# Designing a Minibinder Against a Flavobacterium Cupin Domain

The target is the cupin type-2 domain-containing protein from Flavobacterium.

Target sequence: MTDKINLVDLEKNILEHHYNDKVVSVNDHCLRIAINKNNIFPWHKHNRTDELFIVLEGNLRIEFENGEFVDLFPNDTYCIKSGIIHRTIAIGRTVNLCFESDEEDTEYIDFNE

Starting binder, 67 residues: MTKREEVLQELVDKFNQVIKEMGVDDPEELEFLLFYFNSMVKDLSYKDLEKNKETIKRLIEKMKLMR

Predicted complex (target, then binder):
């Protein structure tokens, strides 16, 4: 018996244009897969935990509080350290993984205007 | 209702109000906005929903700017 998961096969069977769910647990962490198209996840931070992004397809942009950003393409990774305020933007159809703690520590941020 | 359900219902009401104000009639746009809202709330406990409630309401209102 094998616990092998092929990520391409997994995403091919996902019909939703926007999807996020856990693929596998690793101790007190999990690997998630996200499929998004032309959308923004809001400004937030994780107060105690780091979050690792891995891009499989498309362009995931990570924007930071200071106005800087990084663009991630297939095979790019980026670890967002705890406390760093950020948002993510899926440019076109984007598939990424996220490796993160199971600990609930998300704080949403609204920059008042 | 539980305390969590009360807070969640308040957020759902805000979401529905904003959807109505935007006049969303495109199924693909509605699917995205439902996913956006659900992604913010589905994994939060009562404590984290209450902590984030007012911020989430403002983020829901800002959906109008995403068009």
């Amino acid at each position: 018996m094998t616990d092998k998961i092929n990520l391409v096969d997994l995403e091919k069977n996902i019909l939703e244009h926007h999807y996020n769910d856990k693929v596998v647990s690793v101790n007190d962490h999990c690997l998630r897969i996200a499929i998004n198209k032309n959308n923004i996840f809001p400004w937030h931070k994780h107060n105690r935990t780091d979050e690792l992004f891995i891009v499989l397809e498309g362009n995931l942009r990570i924007e930071f509080e200071n106005g800087e950003f990084v663009d991630l393409f297939p095979n790019d990774t980026y670890c967002i350290k705890s406390g760093i305020i950020h948002r993510t933007i899926a440019i076109g159809r984007t598939v990424n993984l996220c490796f993160e703690s199971d600990e609930e520590d998300t704080e949403y941020i609204d920059f008042n205007e | 209702m539980t305390k969590r359900e009360e807070v969640l219902q308040e957020l759902v009401d805000k979401f529905n109000q904003v959807i109505k104000e935007m006049g969303v009639d495109d199924p693909e746009e509605l699917e995205f906005l439902l996913f956006y809202f659900n992604s913010m709330v589905k994994d939060l406990s009562y404590k984290d929903l209450e902590k984030n409630k007012e911020t989430i309401k403002r983020l829901i209102e800002k959906m109008k700017l995403m068009r």

Every structure and every binding outcome below is a computed estimate drawn from predicted interfaces; none has been measured.

## The start of helix 3 and the middle of helix 2

Trial 1 makes two changes near the start of the binder's third helix: Asp48Leu and Lys51Thr. The starting design, which is the first current lead, has no settled predicted pose, so what Asp48 and Lys51 touch cannot be said. With both changes, the binder is predicted to hold the target less firmly, and the lead stays as it was. The pose remains unsettled, so no contact explains the result. Both changes do remove a charge, which may matter.

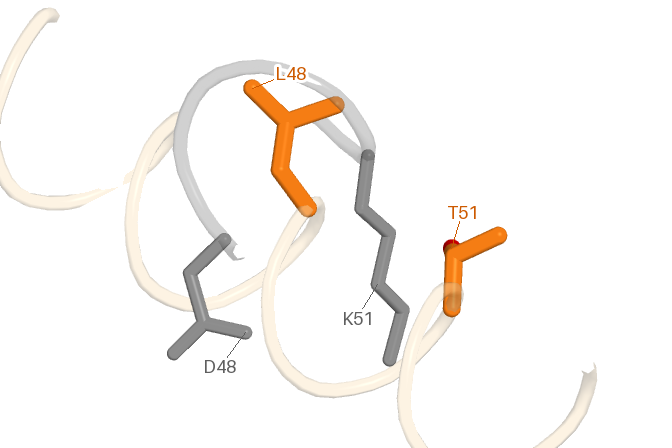
Asp48Leu and Lys51Thr, with the old side chains in gray and the new ones in orange; no target residue (blue) is close enough to be drawn. Throughout, dashed lines are the polar contacts of just the one model drawn; the text counts only contacts that most of the models share.

Trial 2 pairs Tyr36Leu, in the binder's second helix, with Asp48Tyr in the third. The old contacts are again unknown. Against the target, the double variant is predicted to perform worse than the current lead, which is kept. There is still no reliable pose. Asp48 has again given way to an uncharged residue, but Tyr36 changed with it, so the loss cannot be assigned to either.

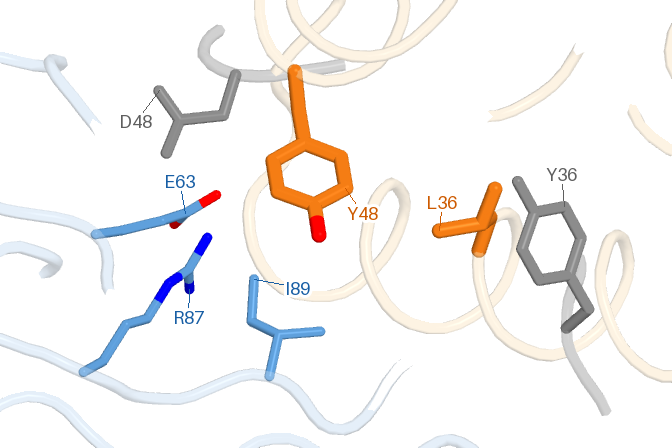
Tyr36Leu and Asp48Tyr, shown with target residues Glu63, Arg87 and Ile89.

Trial 3 stays in helix 2 with Glu28Ile and Met40Glu, one change removing a negative charge and the other adding one. Neither old residue has a contact that can be trusted. Carrying both, the binder is probably weaker than the current lead, by prediction, and the lead stands. The pose is no clearer. One possible reason is that a charge at position 40 replaces a greasy side chain that would be easier to bury.

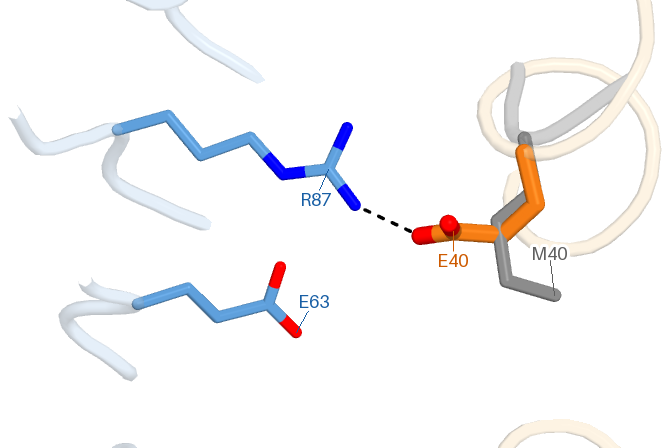
Met40Glu, shown with target residues Glu63 and Arg87.

Trial 4 returns to helix 3 with Asp48Thr and Lys51Arg. Arginine keeps the positive charge at 51, while threonine drops the negative one at 48. The lead's contacts here are still unknown. The pair seems to hurt binding in the model, and the lead is unchanged. No settled pose appears, so the contacts explain nothing, though the result would fit a need for an acid at 48.

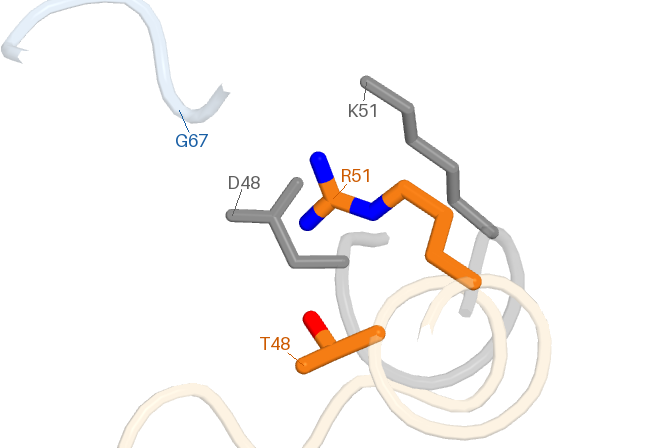
Asp48Thr and Lys51Arg, shown with target residue Gly67.

Trial 5 combines Leu34Ile, in helix 2, with Asp48Glu, which keeps the acid and lengthens its side chain. Once more, the old contacts cannot be read. The double variant shows far better predicted binding and becomes the current lead. The pose is now settled enough to read. Glu48 rests against the target's Glu104, and its side chain hydrogen-bonds to the backbone of Asp105 and Thr106; Ile34 has no lasting contact. The longer acid may simply reach the target better, but the two changes were not tested apart.

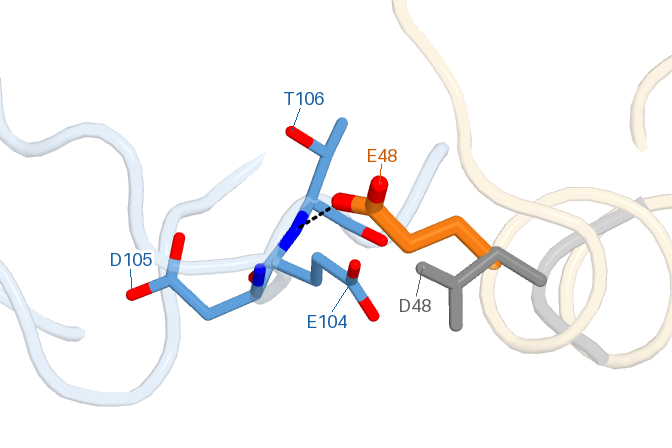
Asp48Glu, shown with target residues Glu104, Asp105 and Thr106.

## Along helix 3

Trial 6 applies Asn52Leu and Arg58His to the new lead. The side chain of Asn52 hydrogen-bonds to the backbone of the target's Thr106 and Tyr108 and lies against Tyr108, while Arg58 forms a salt bridge with Asp110. With both changes, the binder is predicted to hold the target far less firmly, so the lead stays. The settled pose is lost. Leucine cannot hydrogen-bond through its side chain, and histidine is a less dependable positive charge than arginine; either loss could contribute.

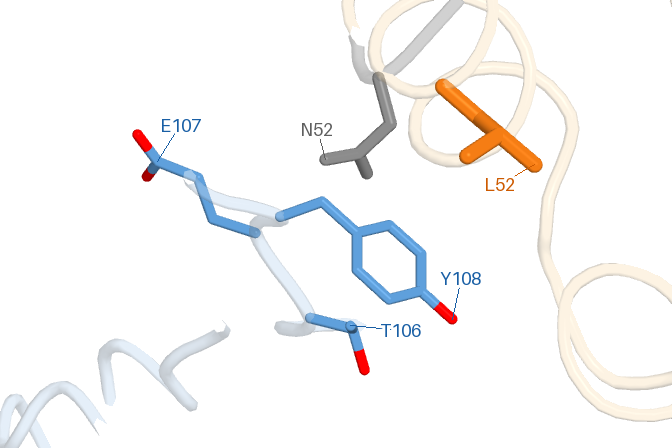
Asn52Leu, with the variant laid onto the earlier design's pose, beside target residues Thr106, Glu107 and Tyr108.

Trial 7 is a single change, Lys47Glu, near the start of helix 3. Lys47 only grazes the target's Glu104. Against the target, the Lys47Glu form is predicted to perform far worse than the current lead, which is retained. Glu47 keeps no lasting contact. Nearby, Leu44 loses its packing against Thr106 and Ser45 loses its contacts with Glu104, although Phe32 gains one with His18. A likely reason is repulsion between the new negative charge and the target's acidic residues here.

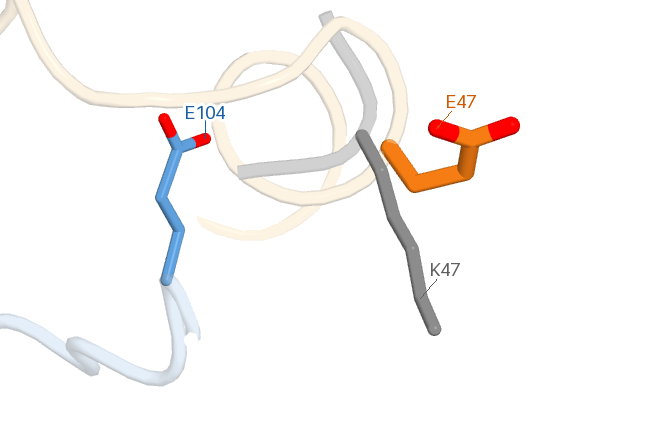
Lys47Glu, shown with target residue Glu104.

Trial 8 tries Thr55Val, further along the same helix. Thr55 sits against the target's Tyr108 and Ile109. Carrying this change, the binder is probably weaker than the current lead, by prediction, and the lead is kept. Val55 touches the same two residues, so its own contacts do not explain the loss. Elsewhere, Leu44 and Ser45 again lose their contacts with Thr106 and Glu104, while Phe32 gains His18 and Phe35 gains Asn20.

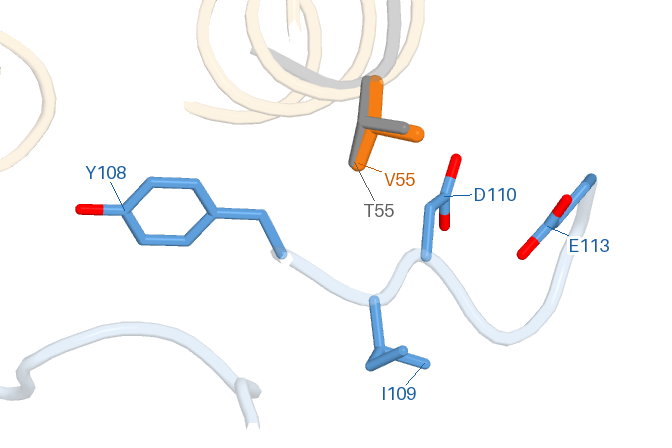
Thr55Val, shown with target residues Tyr108, Ile109, Asp110 and Glu113.

## Helix 1 and the face of helix 2

Trial 9 changes Glu6Lys in the first helix, where Glu6 has no lasting contact with the target. The change seems to help binding, according to the prediction, and this variant becomes the current lead. Lys6 makes no lasting contact either, so the contacts do not account for the gain. Swapping a negative for a positive charge might favor a target rich in acids, even at a distance.

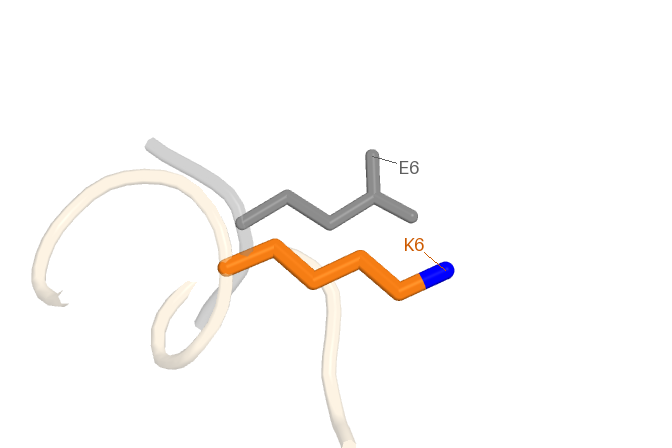
Glu6Lys; no target residue is close enough to be drawn.

Trial 10 makes two changes in helix 2, Phe32Asp and Asn38Trp. Phe32 lies against the target's Asn39; Asn38 has no lasting contact. The double variant shows far better predicted binding and becomes the current lead. Asp32 now hydrogen-bonds to His18, Trp38 still touches nothing steadily, and Lys51 gains packing against Glu107. A polar, acidic side chain plausibly suits His18, but the pair shares the credit.

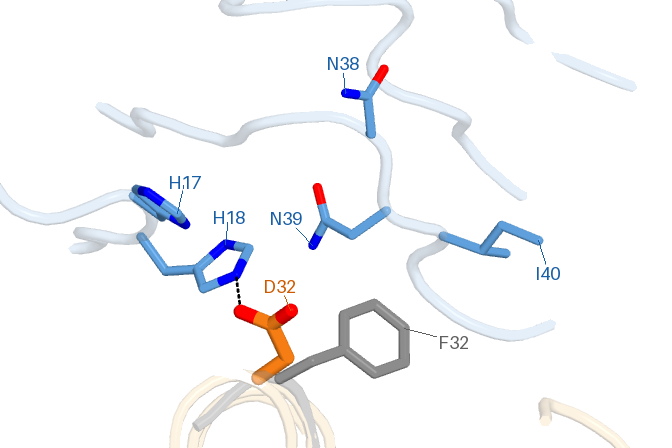
Phe32Asp, shown with target residues His17, His18, Asn38, Asn39 and Ile40.

Trial 11 revisits one of those positions alone, with Trp38Gln. Trp38 has no lasting target contact. With glutamine there, the binder is predicted to hold the target less firmly, and the lead keeps Trp38. Gln38 touches nothing steadily either. Lys42 loses its packing against Asn20, while Thr55 gains some against Asp110. The contacts at position 38 give no direct reason, but tryptophan does appear preferable to glutamine here.

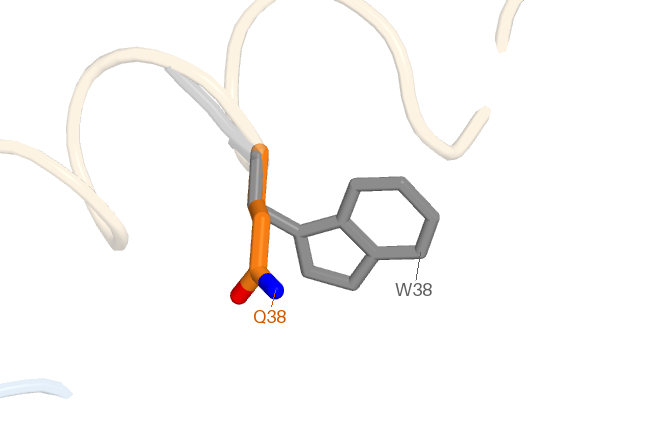
Trp38Gln; no target residue is close enough to be drawn.

## The loop and its neighbors in helix 3

Trial 12 joins Lys42Tyr, in the loop between helices 2 and 3, to Arg58Trp. The side chain of Lys42 hydrogen-bonds to the backbone of the target's Asn20 and rests against that residue, though it also lies near the like-charged Arg32. Arg58 pairs with Asp110 and packs against Glu113. Against the target, the double variant is predicted to perform far worse than the current lead, which stands. No settled pose remains. Tryptophan cannot replace arginine's positive charge beside those acids, a probable part of the loss.

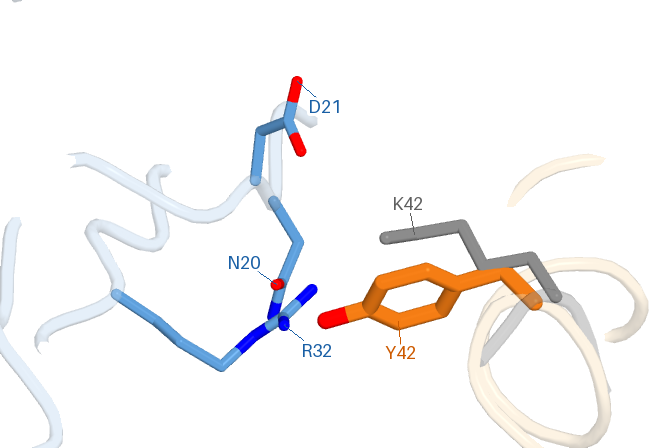
Lys42Tyr, with the variant laid onto the earlier design's pose, beside target residues Asn20, Asp21 and Arg32.

Trial 13 tests Leu44Ala in the loop with Glu48Gln in helix 3. Leu44 packs against Thr106. Glu48 lies against Glu104 and hydrogen-bonds to Thr106 and to the backbone of Asp105 and Thr106. Carrying both changes, the binder is probably far weaker than the current lead, by prediction, and the lead is kept. The settled pose disappears. Alanine offers less surface and glutamine lacks the charge, but the trial cannot say which matters more.

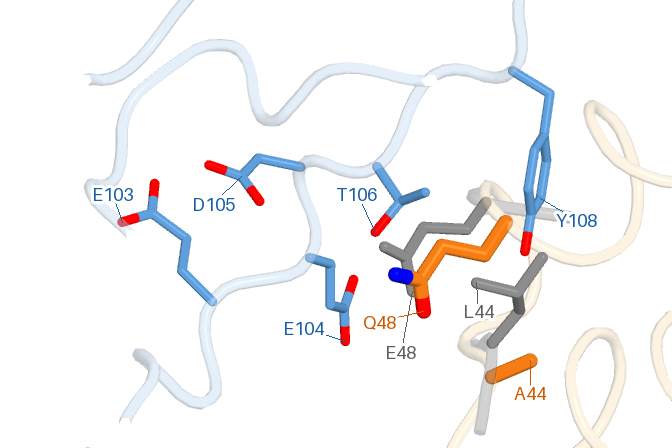
Leu44Ala and Glu48Gln, with the variant laid onto the earlier design's pose, beside target residues Glu103, Glu104, Asp105, Thr106 and Tyr108.

Trial 14 makes Lys42Gln and Lys51His. Lys42 has the Asn20 contacts and the nearby Arg32 already described; Lys51 packs against Glu107 and forms a salt bridge with it. The pair seems binding-neutral in the model, and the lead does not change. Gln42 only skims Asn20 and Arg32, and His51 only skims Thr106 and Glu107. Less repulsion from Arg32 may offset some of the lost contact.

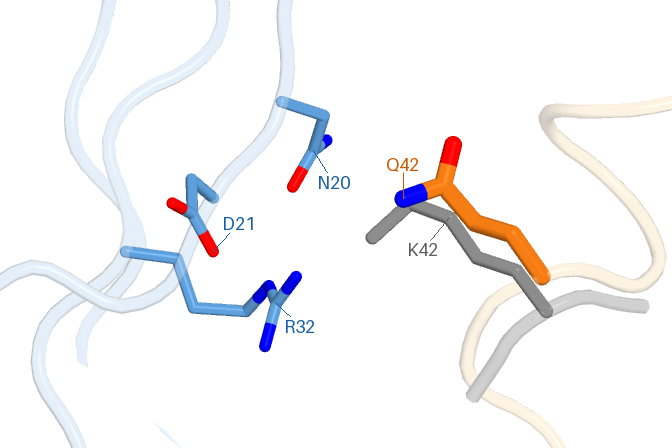
Lys42Gln, shown with target residues Asn20, Asp21 and Arg32.

## Helix 2 and the far part of helix 3

Trial 15 combines Glu28Leu and Phe35Tyr in helix 2. Glu28 lies against the target's His17, and Phe35 against His18, Tyr19 and Asn20. The double variant shows essentially unchanged predicted binding, so the lead remains. Leu28 has no lasting contact, and Tyr35 keeps only His18. Position 35 stays aromatic, which may help limit the cost.

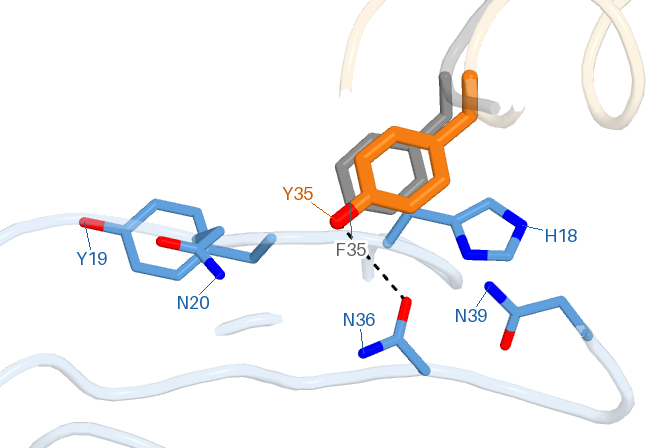
Phe35Tyr, shown with target residues His18, Tyr19, Asn20, Asn36 and Asn39.

Trial 16 is a single change, Leu59Asn, in helix 3. Leu59 packs against the target's Tyr108. With asparagine there, the binder is predicted to hold the target far less firmly, and the lead stays. The settled pose is lost. A polar side chain is probably a poor substitute for a greasy one beside that aromatic ring.

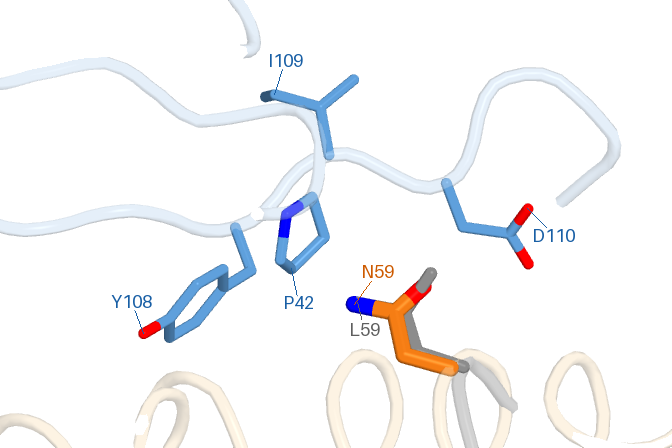
Leu59Asn, with the variant laid onto the earlier design's pose, beside target residues Pro42, Tyr108, Ile109 and Asp110.

The overall best is therefore the lead from trial 10, which carries Glu6Lys, Phe32Asp, Leu34Ile, Asn38Trp and Asp48Glu. It is predicted to bind far better than the starting design.

Final binder: MTKREKVLQELVDKFNQVIKEMGVDDPEELEDLIFYFWSMVKDLSYKELEKNKETIKRLIEKMKLMR

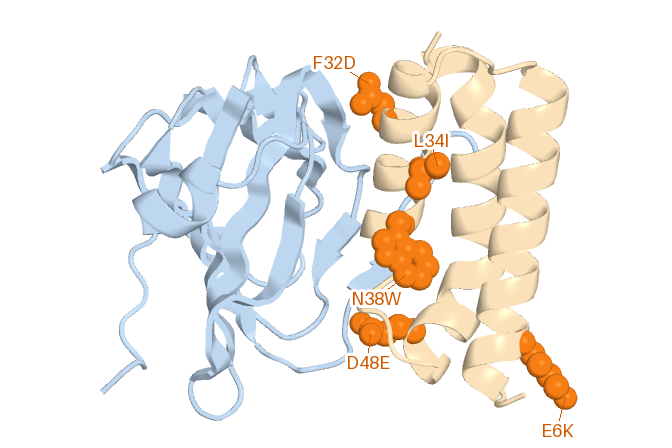
The whole final complex, with the target in pale blue, the binder in pale orange and the side chains that differ from the start as orange spheres.

## What this target wants from a binder

The predictions favor a third helix that lies along the target's stretch from Glu104 to Asp110. Position 48 favors glutamate: every uncharged replacement tried there fared worse, though always alongside another change. Position 59 needs a greasy side chain against Tyr108, and a single change supports this directly. Position 55 favors threonine over valine, for reasons the contacts do not show. Asparagine at 52 and arginine at 58 look valuable for hydrogen bonding and for pairing with Asp110, but neither was tested alone.

In helix 2, aspartate at 32 suits His18, and an aromatic residue at 35 suits the same area. Tryptophan at 38 is favored over glutamine without touching the target. Lysines 42 and 51 make good contacts, yet the model tolerates replacing them together with glutamine and histidine.

The clearest things to avoid are a negative charge at 47, near the target's acids, and a polar residue at 59.